Edits to a minibinder against a Xanthomonadaceae DUF4288 protein

A negatively charged glutamate, set in a loop beside largely nonpolar strands, marked the binding site on the target, a DUF4288 domain-containing protein from Xanthomonadaceae. All structures and outcomes here were computed, and no affinity was measured.

Target sequence: MSRWLAIAAYQCQIDGLPTGSIDFQVRYFNVDQPEDVELALRSEPTHEYQNHLGQTVSWPLQAIPNIQGILPIEQGSEIIGFIADRDDFERWAGGSAA

Starting binder: MSRSRGRRRRYQLLFVLDLKRKELSIIPVLASPDSESELRRIRQELYEENGGLIAYFPVLVELNEEEVERYRRMRGVSFEELLR

Here is the predicted structure of the unmutated complex.
């Protein structure tokens, strides 16, 4: 068994028609080979639901841009971060001028 | 024995998603006591260059020279290219 991270890209479809929305996910796997990662991802059922307009939304797997073997993640390791403008932060925190 | 069995070294592999330009970069930084500062410098420079929102995550990996060079070519790969 080895540790892997994969980037998986899912293409949004509404009533079977592709949209411009892509869901990029970082997925973790503990398997022997990178081919096992691809098989696991491609074997997952496509996520599907109805929106408030009664349309069927689905997110089929479109691509697997990267599969990488990794070393153990240590305590306190940075997992994900963002750098954004201060103005965006103030919008999120509810600060506003009229 | 194959040259693909060449020396493997530890890298911090920094994934950077530039959400304004819709691009992915994957940047290997040789793991060292200084790599934390280097990773902060790289993402600050990318944020300043683009003036937008970036998301990033680092992960510790082992790479040989061929793998490192392959990642170095993955600078500014468009989301469109990743989906092909």
């Amino acid at each position: 068994m080895s540790r892997w991270l994969a980037i998986a890209a899912y293409q949004c479809q509404i009533d079977g028609l592709p949209t411009g929305s892509i869901d990029f996910q970082v997925r973790y796997f503990n398997v022997d080979q990178p081919e096992d990662v691809e098989l696991a991802l491609r074997s997952e059922p496509t996520h599907e639901y109805q929106n408030h307009l009664g349309q069927t939304v689905s997110w089929p797997l479109q691509a697997i841009p990267n599969i990488q073997g990794i070393l153990p993640i240590e305590q306190g390791s940075e997992i994900i971060g963002f750098i954004a403008d201060r103005d965006d932060f103030e919008r999120w925190a509810g600060g506003s001028a009229a | 024995m194959s040259r693909s069995r060449g020396r493997r070294r530890r890298y911090q592999l920094l994934f950077v998603l530039d959400l304004k330009r819709k691009e992915l970069s994957i940047i290997p930084v040789l793991a060292s006591p200084d790599s934390e500062s280097e990773l902060r410098r790289i993402r600050q420079e990318l944020y300043e260059e683009n003036g937008g929102l970036i998301a990033y995550f680092p992960v510790l990996v082992e790479l040989n020279e061929e793998e490192v060079e392959r990642y170095r070519r993955m600078r500014g790969v468009s989301f469109e290219e990743l989906l092909r």

In the starting model, that glutamate, E78, formed a salt bridge with binder R43. The binder's third strand made backbone hydrogen bonds with target L71, G81 and I83, while its last helix lay against target I22, F24 and P65. Each variant was built on and compared with the best design so far, called the template. Edits always refer to binder residues.

1. The first variant modeled was Y47L+L83A, and it appeared to impair binding. In the first helix, L47 still touched target I83 but lost the tyrosine's contact with A84 and hydrogen bond to D85. In the last helix, A83 only grazed target I22 and Q62 and lost the backbone hydrogen bond to Q62. Either smaller side chain may have cost useful contact.

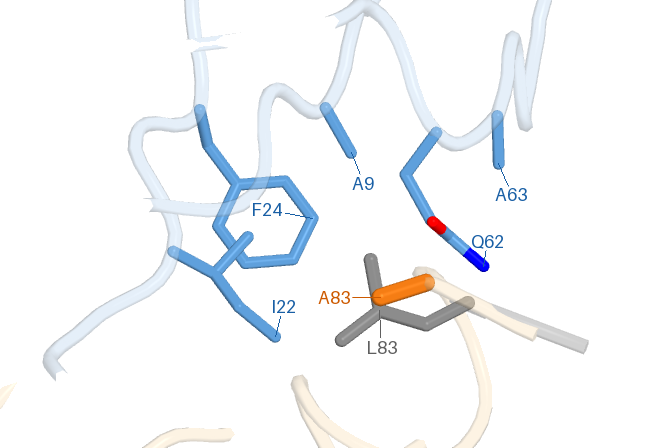
L83A near target I22, Q62 and A63, with the old side chain in gray, the new one in orange and target residues in blue. Here and below, any dashes link polar atoms that lie close in one sampled model; the text follows the consensus of the predictions, so the two can differ.

2. F15Y+Y56H was expected to bind more avidly than the template. In the first strand, Y15 kept the contacts with target I7 and N66, reached L5 and hydrogen-bonded to N66, plausibly through its added hydroxyl. In the third strand, H56 preserved the tyrosine's interactions with target E78, G81, F82 and I83. The new contacts pointed to Y15, though neither edit was tested alone. This variant became the template.

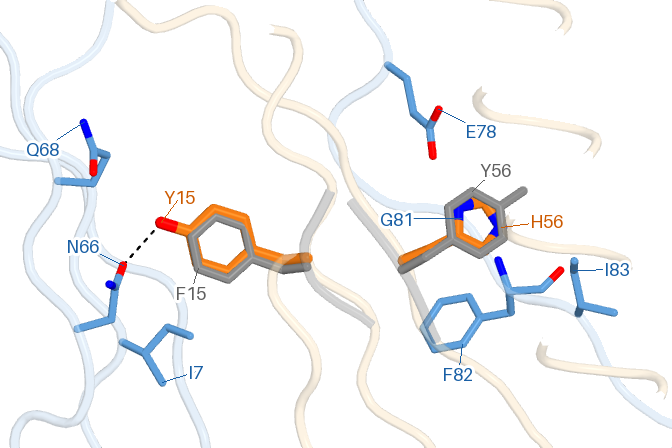
F15Y and Y56H with target I7, N66, E78, G81, F82 and I83.

3. The predicted grip of L60A+L63T was looser than the template's. Both positions lay in the third strand. A60 retained the backbone hydrogen bond and contact with target L71, and T63 gave up only a marginal touch on Q68. The loss may have been indirect, since binder Y47 and Y71 lost hydrogen bonds to target D85 and N66, respectively.

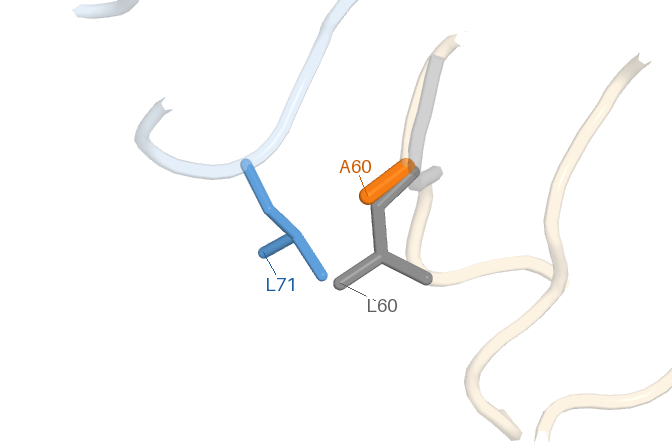
L60A beside target L71.

4. L60F+F79W against the template was roughly a tie in predicted binding. F60 met target L71 as the leucine had, and W79, in the last helix, rested on target F24 as the phenylalanine had. The larger side chains found no new partners, although binder L17 now touched target F24. The template was kept.

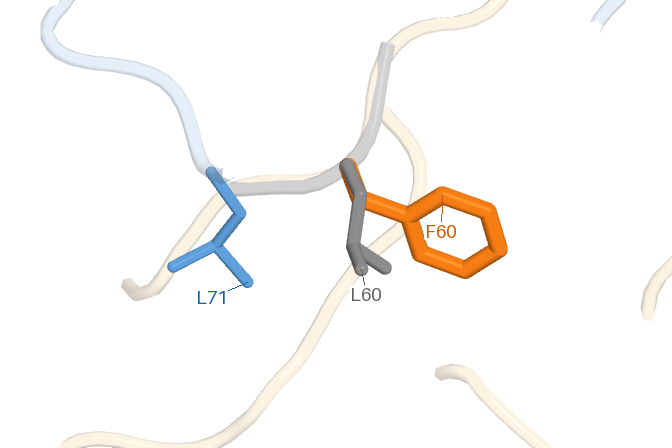
L60F beside target L71.

5. When R10F+V61L was modeled, it appeared to impair binding severely. First-strand R10 had lain against target L71, and third-strand V61 against Q68 and I70. The variant could not be placed reliably on the target, so its contacts were unknown. Leucine may have crowded the valine's space, but the loss of arginine could also have mattered.

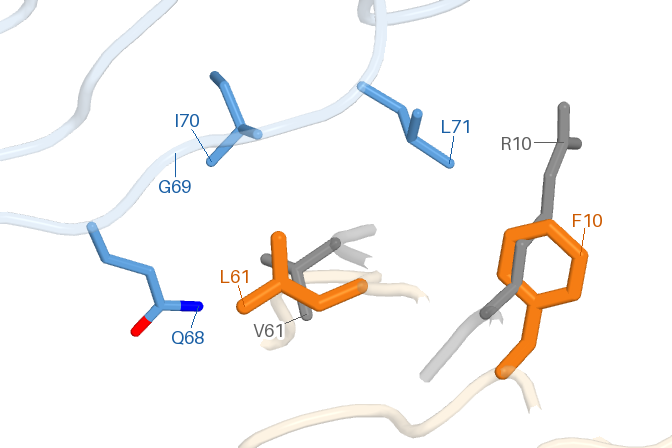
R10F and V61L near target Q68, G69, I70 and L71.

6. Y47R+H56Q was predicted to bind less avidly than the template. R47 kept target I83 but lost A84 and the hydrogen bond to the D85 backbone. Q56 kept its backbone bond to G81 and contact with I83, but lost F82 and the hydrogen bond to E78. Flexible chains seemed to cover this surface less well than flat rings.

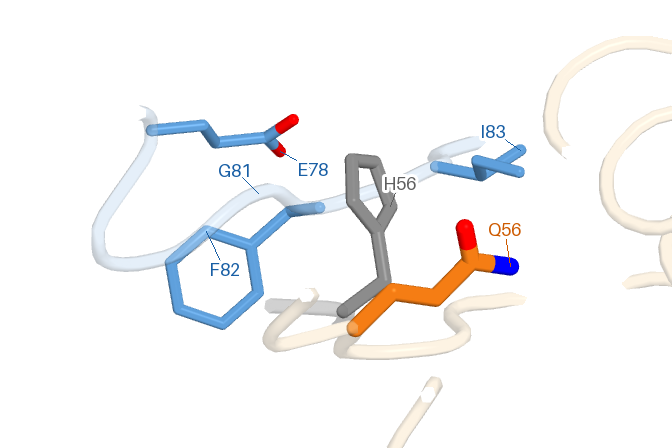
H56Q with target E78, G81, F82 and I83.

7. The modeled grip of L17F+L24F was tighter than before. First-strand L17 had made no lasting contact, whereas F17 reached target I7 and F24. In the second strand, the binder's new F24 touched I7 more lightly than the leucine had. The F17 ring probably helped by covering nonpolar surface, though its effect was not isolated. Both edits were carried forward.

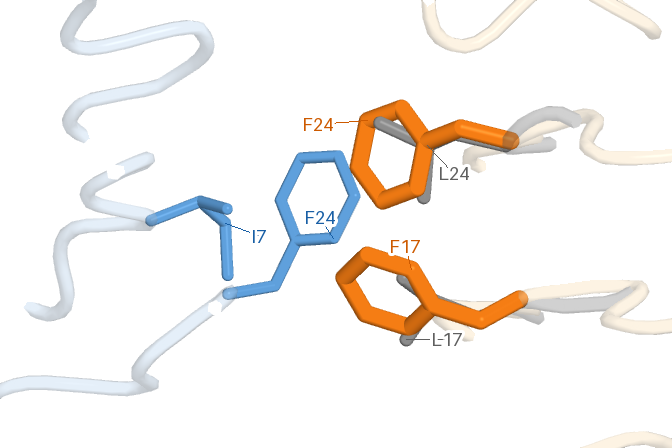
L17F and L24F facing target I7 and F24.

8. Between L60V+L83H and the template, the predicted advantage went to the template. V60 preserved the interactions with target L71. H83 still touched target I22 but lost both the contact and the backbone hydrogen bond with Q62, suggesting that a polar ring fitted here less well than leucine.

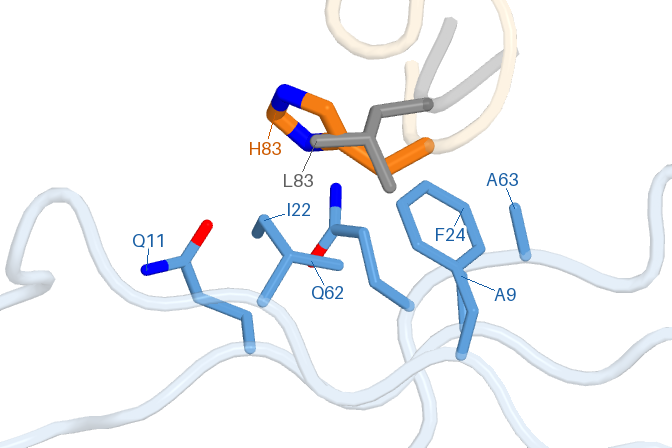
L83H near target I22, Q62 and A63.

9. Modeling of I54V+L83Q indicated greatly impaired binding. Third-strand V54 kept the backbone hydrogen bond to target I83. Q83 kept I22 and the backbone bond to Q62, but no longer nestled against that residue. Elsewhere, binder Y15, I26 and H56 lost contact with target L5, N66 and I83, respectively. A polar amide may have suited I22 poorly, but these changes did not clearly explain so large a drop.

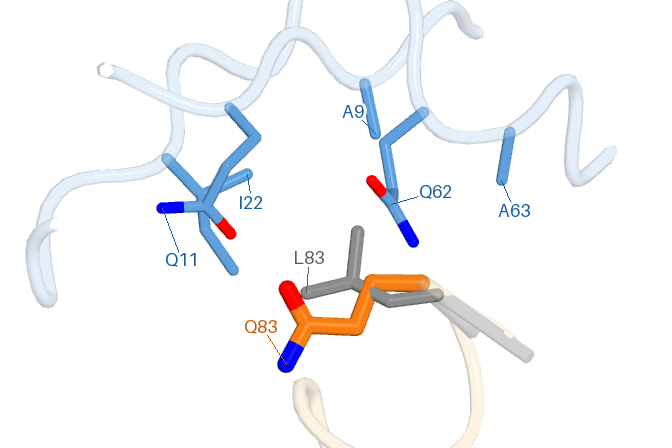
L83Q near target I22, Q62 and A63.

10. F57L+L83F was expected to bind less avidly than the template. Third-strand L57 retained target V26 and I80 but no longer reached L5. F83 spread across target A9, Q11, I22, Q62 and A63, yet lost the backbone hydrogen bond to Q62. Its broader contact apparently did not offset the lost bond, the smaller side chain at 57, or both.

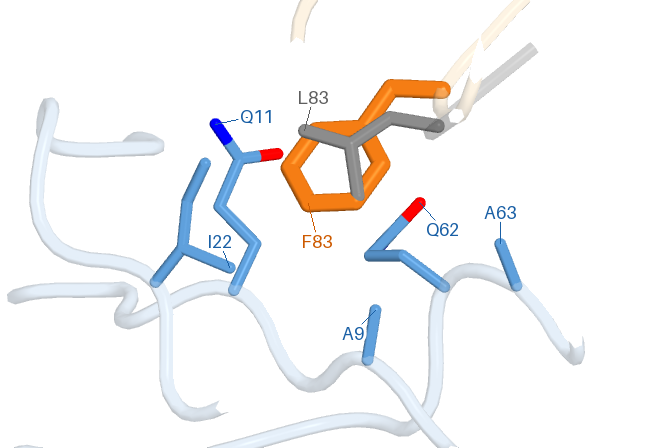
L83F among target A9, Q11, I22, Q62 and A63.

11. I26N+Y71K had a looser computed grip than the template. Second-strand N26 only brushed target N66, against which the isoleucine had rested. In the second helix, K71 kept a hydrogen bond to target Q68 but lost the tyrosine's bond to N66. Both edits thus withdrew from N66, a plausible source of the loss.

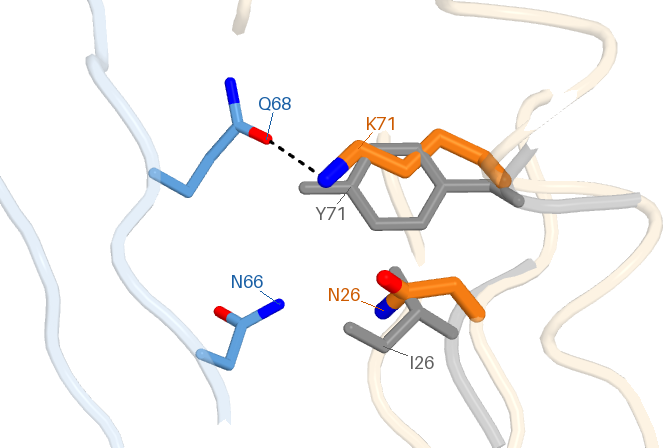
I26N and Y71K near target N66 and Q68.

12. For F17Y+V61I, predicted binding favored the template by a wide margin, and no trustworthy bound arrangement emerged. Y17 added a hydroxyl to a ring that had faced nonpolar target I7 and F24, while I61 added a carbon beside Q68 and I70. Variant 5 had also enlarged V61 and fared similarly, suggesting a tight space there, although each had a second edit.

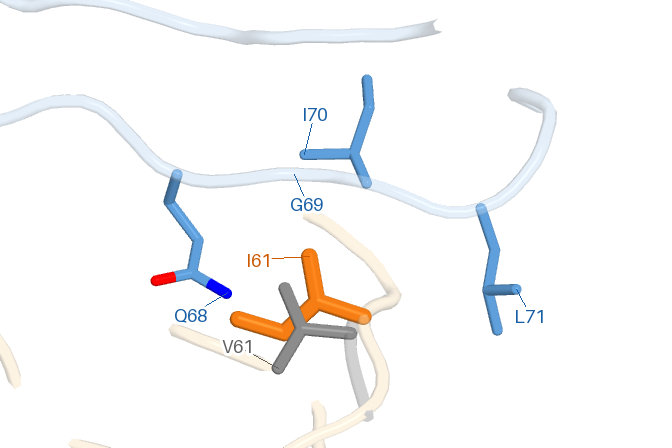
V61I near target Q68, G69, I70 and L71.

13. Y15T+A55L appeared, in the model, to weaken binding. T15 still touched target I7 but lost L5 and N66, including the hydrogen bond. Third-strand L55 added target I80 to the alanine's contact with F82. Threonine's hydroxyl probably sat too near the backbone to replace the tyrosine's, though the bulkier L55 may also have contributed.

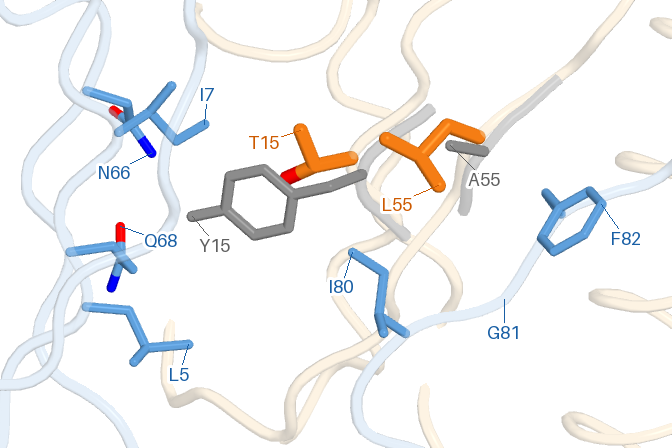
Y15T and A55L with target L5, I7, N66, I80 and F82.

14. F57N+E62Q was predicted to bind far less avidly than the template. N57 abandoned target L5, V26 and I80 and only grazed Q68. Further along the strand, Q62 of the binder lost the glutamate's contact with target L71. A small polar residue likely left the hydrophobic patch uncovered, consistent with the milder loss when leucine occupied position 57 in variant 10.

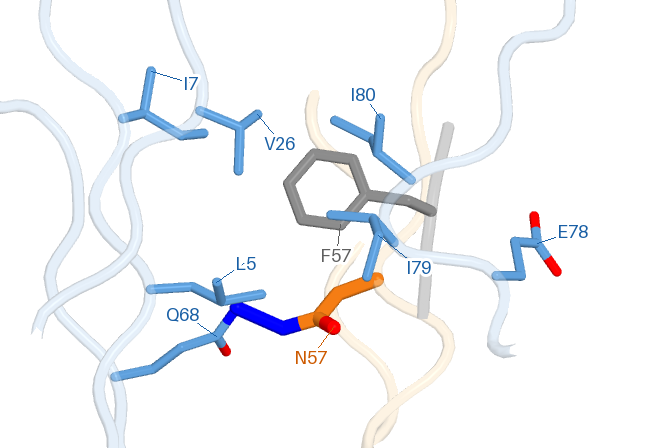
F57N near target L5, I7, V26, Q68 and I80.

15. The predicted grip of P58H+F79W was tighter than before. Third-strand H58 touched target E78 less than the proline had, while W79 covered target I22 as well as F24. Binder F57 gained target I7, and V59 regained L5. Removing proline may have relaxed the strand, or the larger ring may have helped, although W79 had neither reached I22 nor brought a net gain in variant 4. This variant became the template.

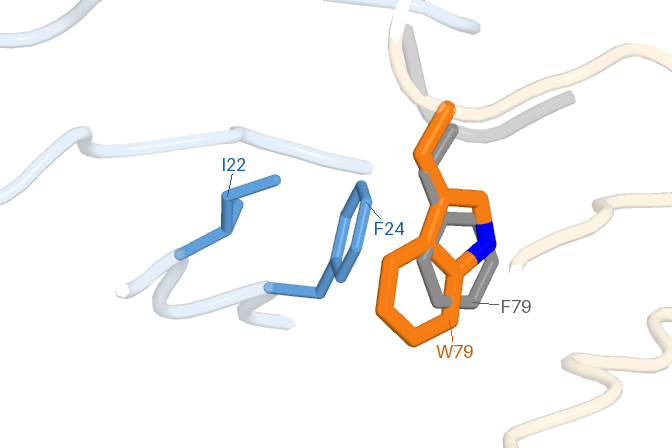
F79W against target I22 and F24.

16. Comparing L60Y+L63N with the template gave the modeled advantage to the template. Y60 maintained the interactions with target L71, and N63 gained a hydrogen bond to Q68. However, binder Y15 and V59 both lost target L5, and Y47 lost its bond to D85. These indirect losses may have outweighed the new bond.

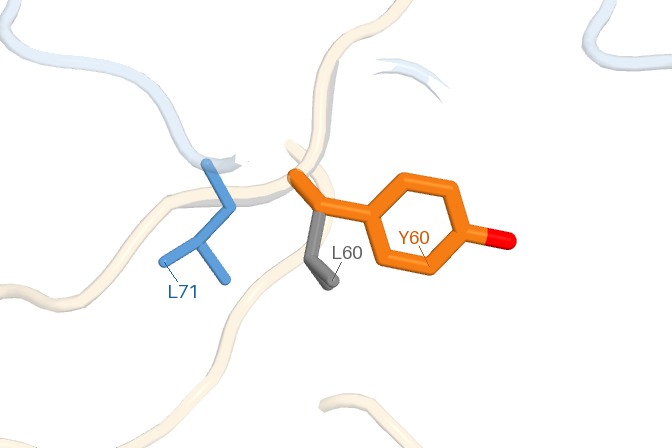
L60Y beside target L71.

17. H56Y+H58P restored two starting residues and appeared to impair modeled binding. P58 regained contact with target E78. Y56 kept G81, F82 and I83 but lacked the hydrogen bond to E78, which tyrosine had formed in the starting design. Binder Y15 also lost target L5. The result supported the histidines as a pair without showing which mattered.

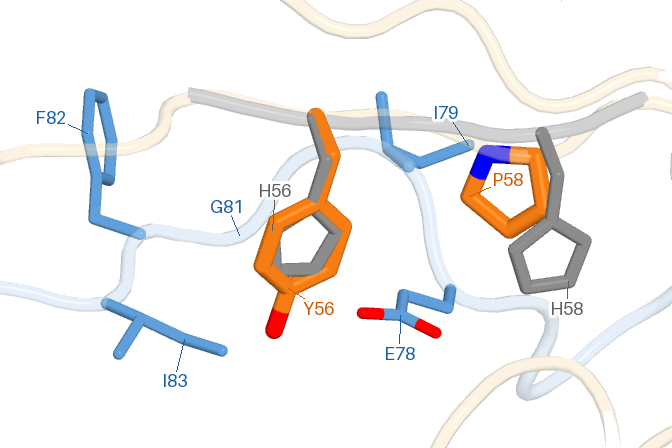
H56Y and H58P with target E78, G81, F82 and I83.

18. L60W+Y71F was expected to bind less avidly than the template. W60, like every residue tried there, kept the backbone bond and contact with target L71. Lacking a hydroxyl, F71 lost the hydrogen bonds to target N66 and Q68 and scarcely touched either. As in variant 11, the tyrosine's polar bonds seemed to matter, though W60 could have shared the cost.

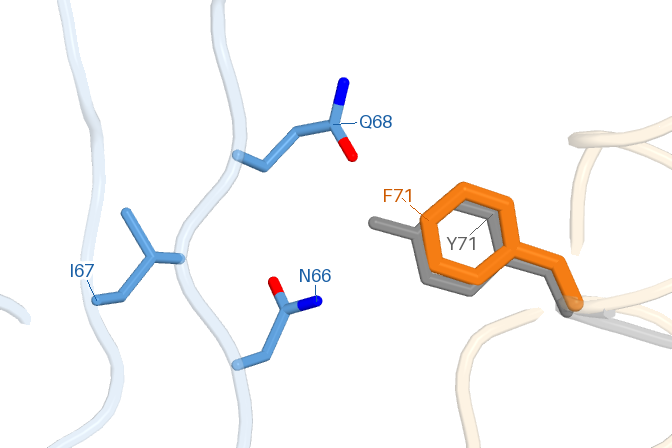
Y71F near target N66, I67 and Q68.

The best design was variant 15, which carried F15Y+L17F+L24F+Y56H+P58H+F79W. It was predicted to bind far better than the starting design, and its interface was modeled with confidence.

Final binder: MSRSRGRRRRYQLLYVFDLKRKEFSIIPVLASPDSESELRRIRQELYEENGGLIAHFHVLVELNEEEVERYRRMRGVSWEELLR

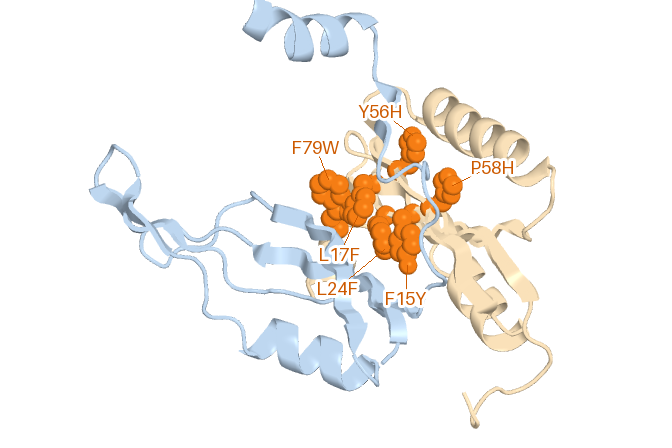
The final complex, with the target in pale blue, the binder in pale orange and side chains that differ from the start as orange spheres.

Overall, the predictions favored a binder strand that paired through its backbone at positions 54, 56 and 60 with target I83, G81 and L71. They favored aromatic rings at binder 17, 57 and 79 over the hydrophobic surface of target L5, I7, I22, F24 and V26, with compact valine at 61 and leucine at 83. At the polar margins, they favored tyrosines at binder 15, 47 and 71, bonding to target N66, D85 and Q68, and histidines at 56 and 58 near E78. Because edits came in pairs, each preference remained an inference. On that basis, the changes to avoid were enlarging V61, placing a small polar residue at 57, replacing L83 or those tyrosines, and varying position 60, where no substitution reached a new partner.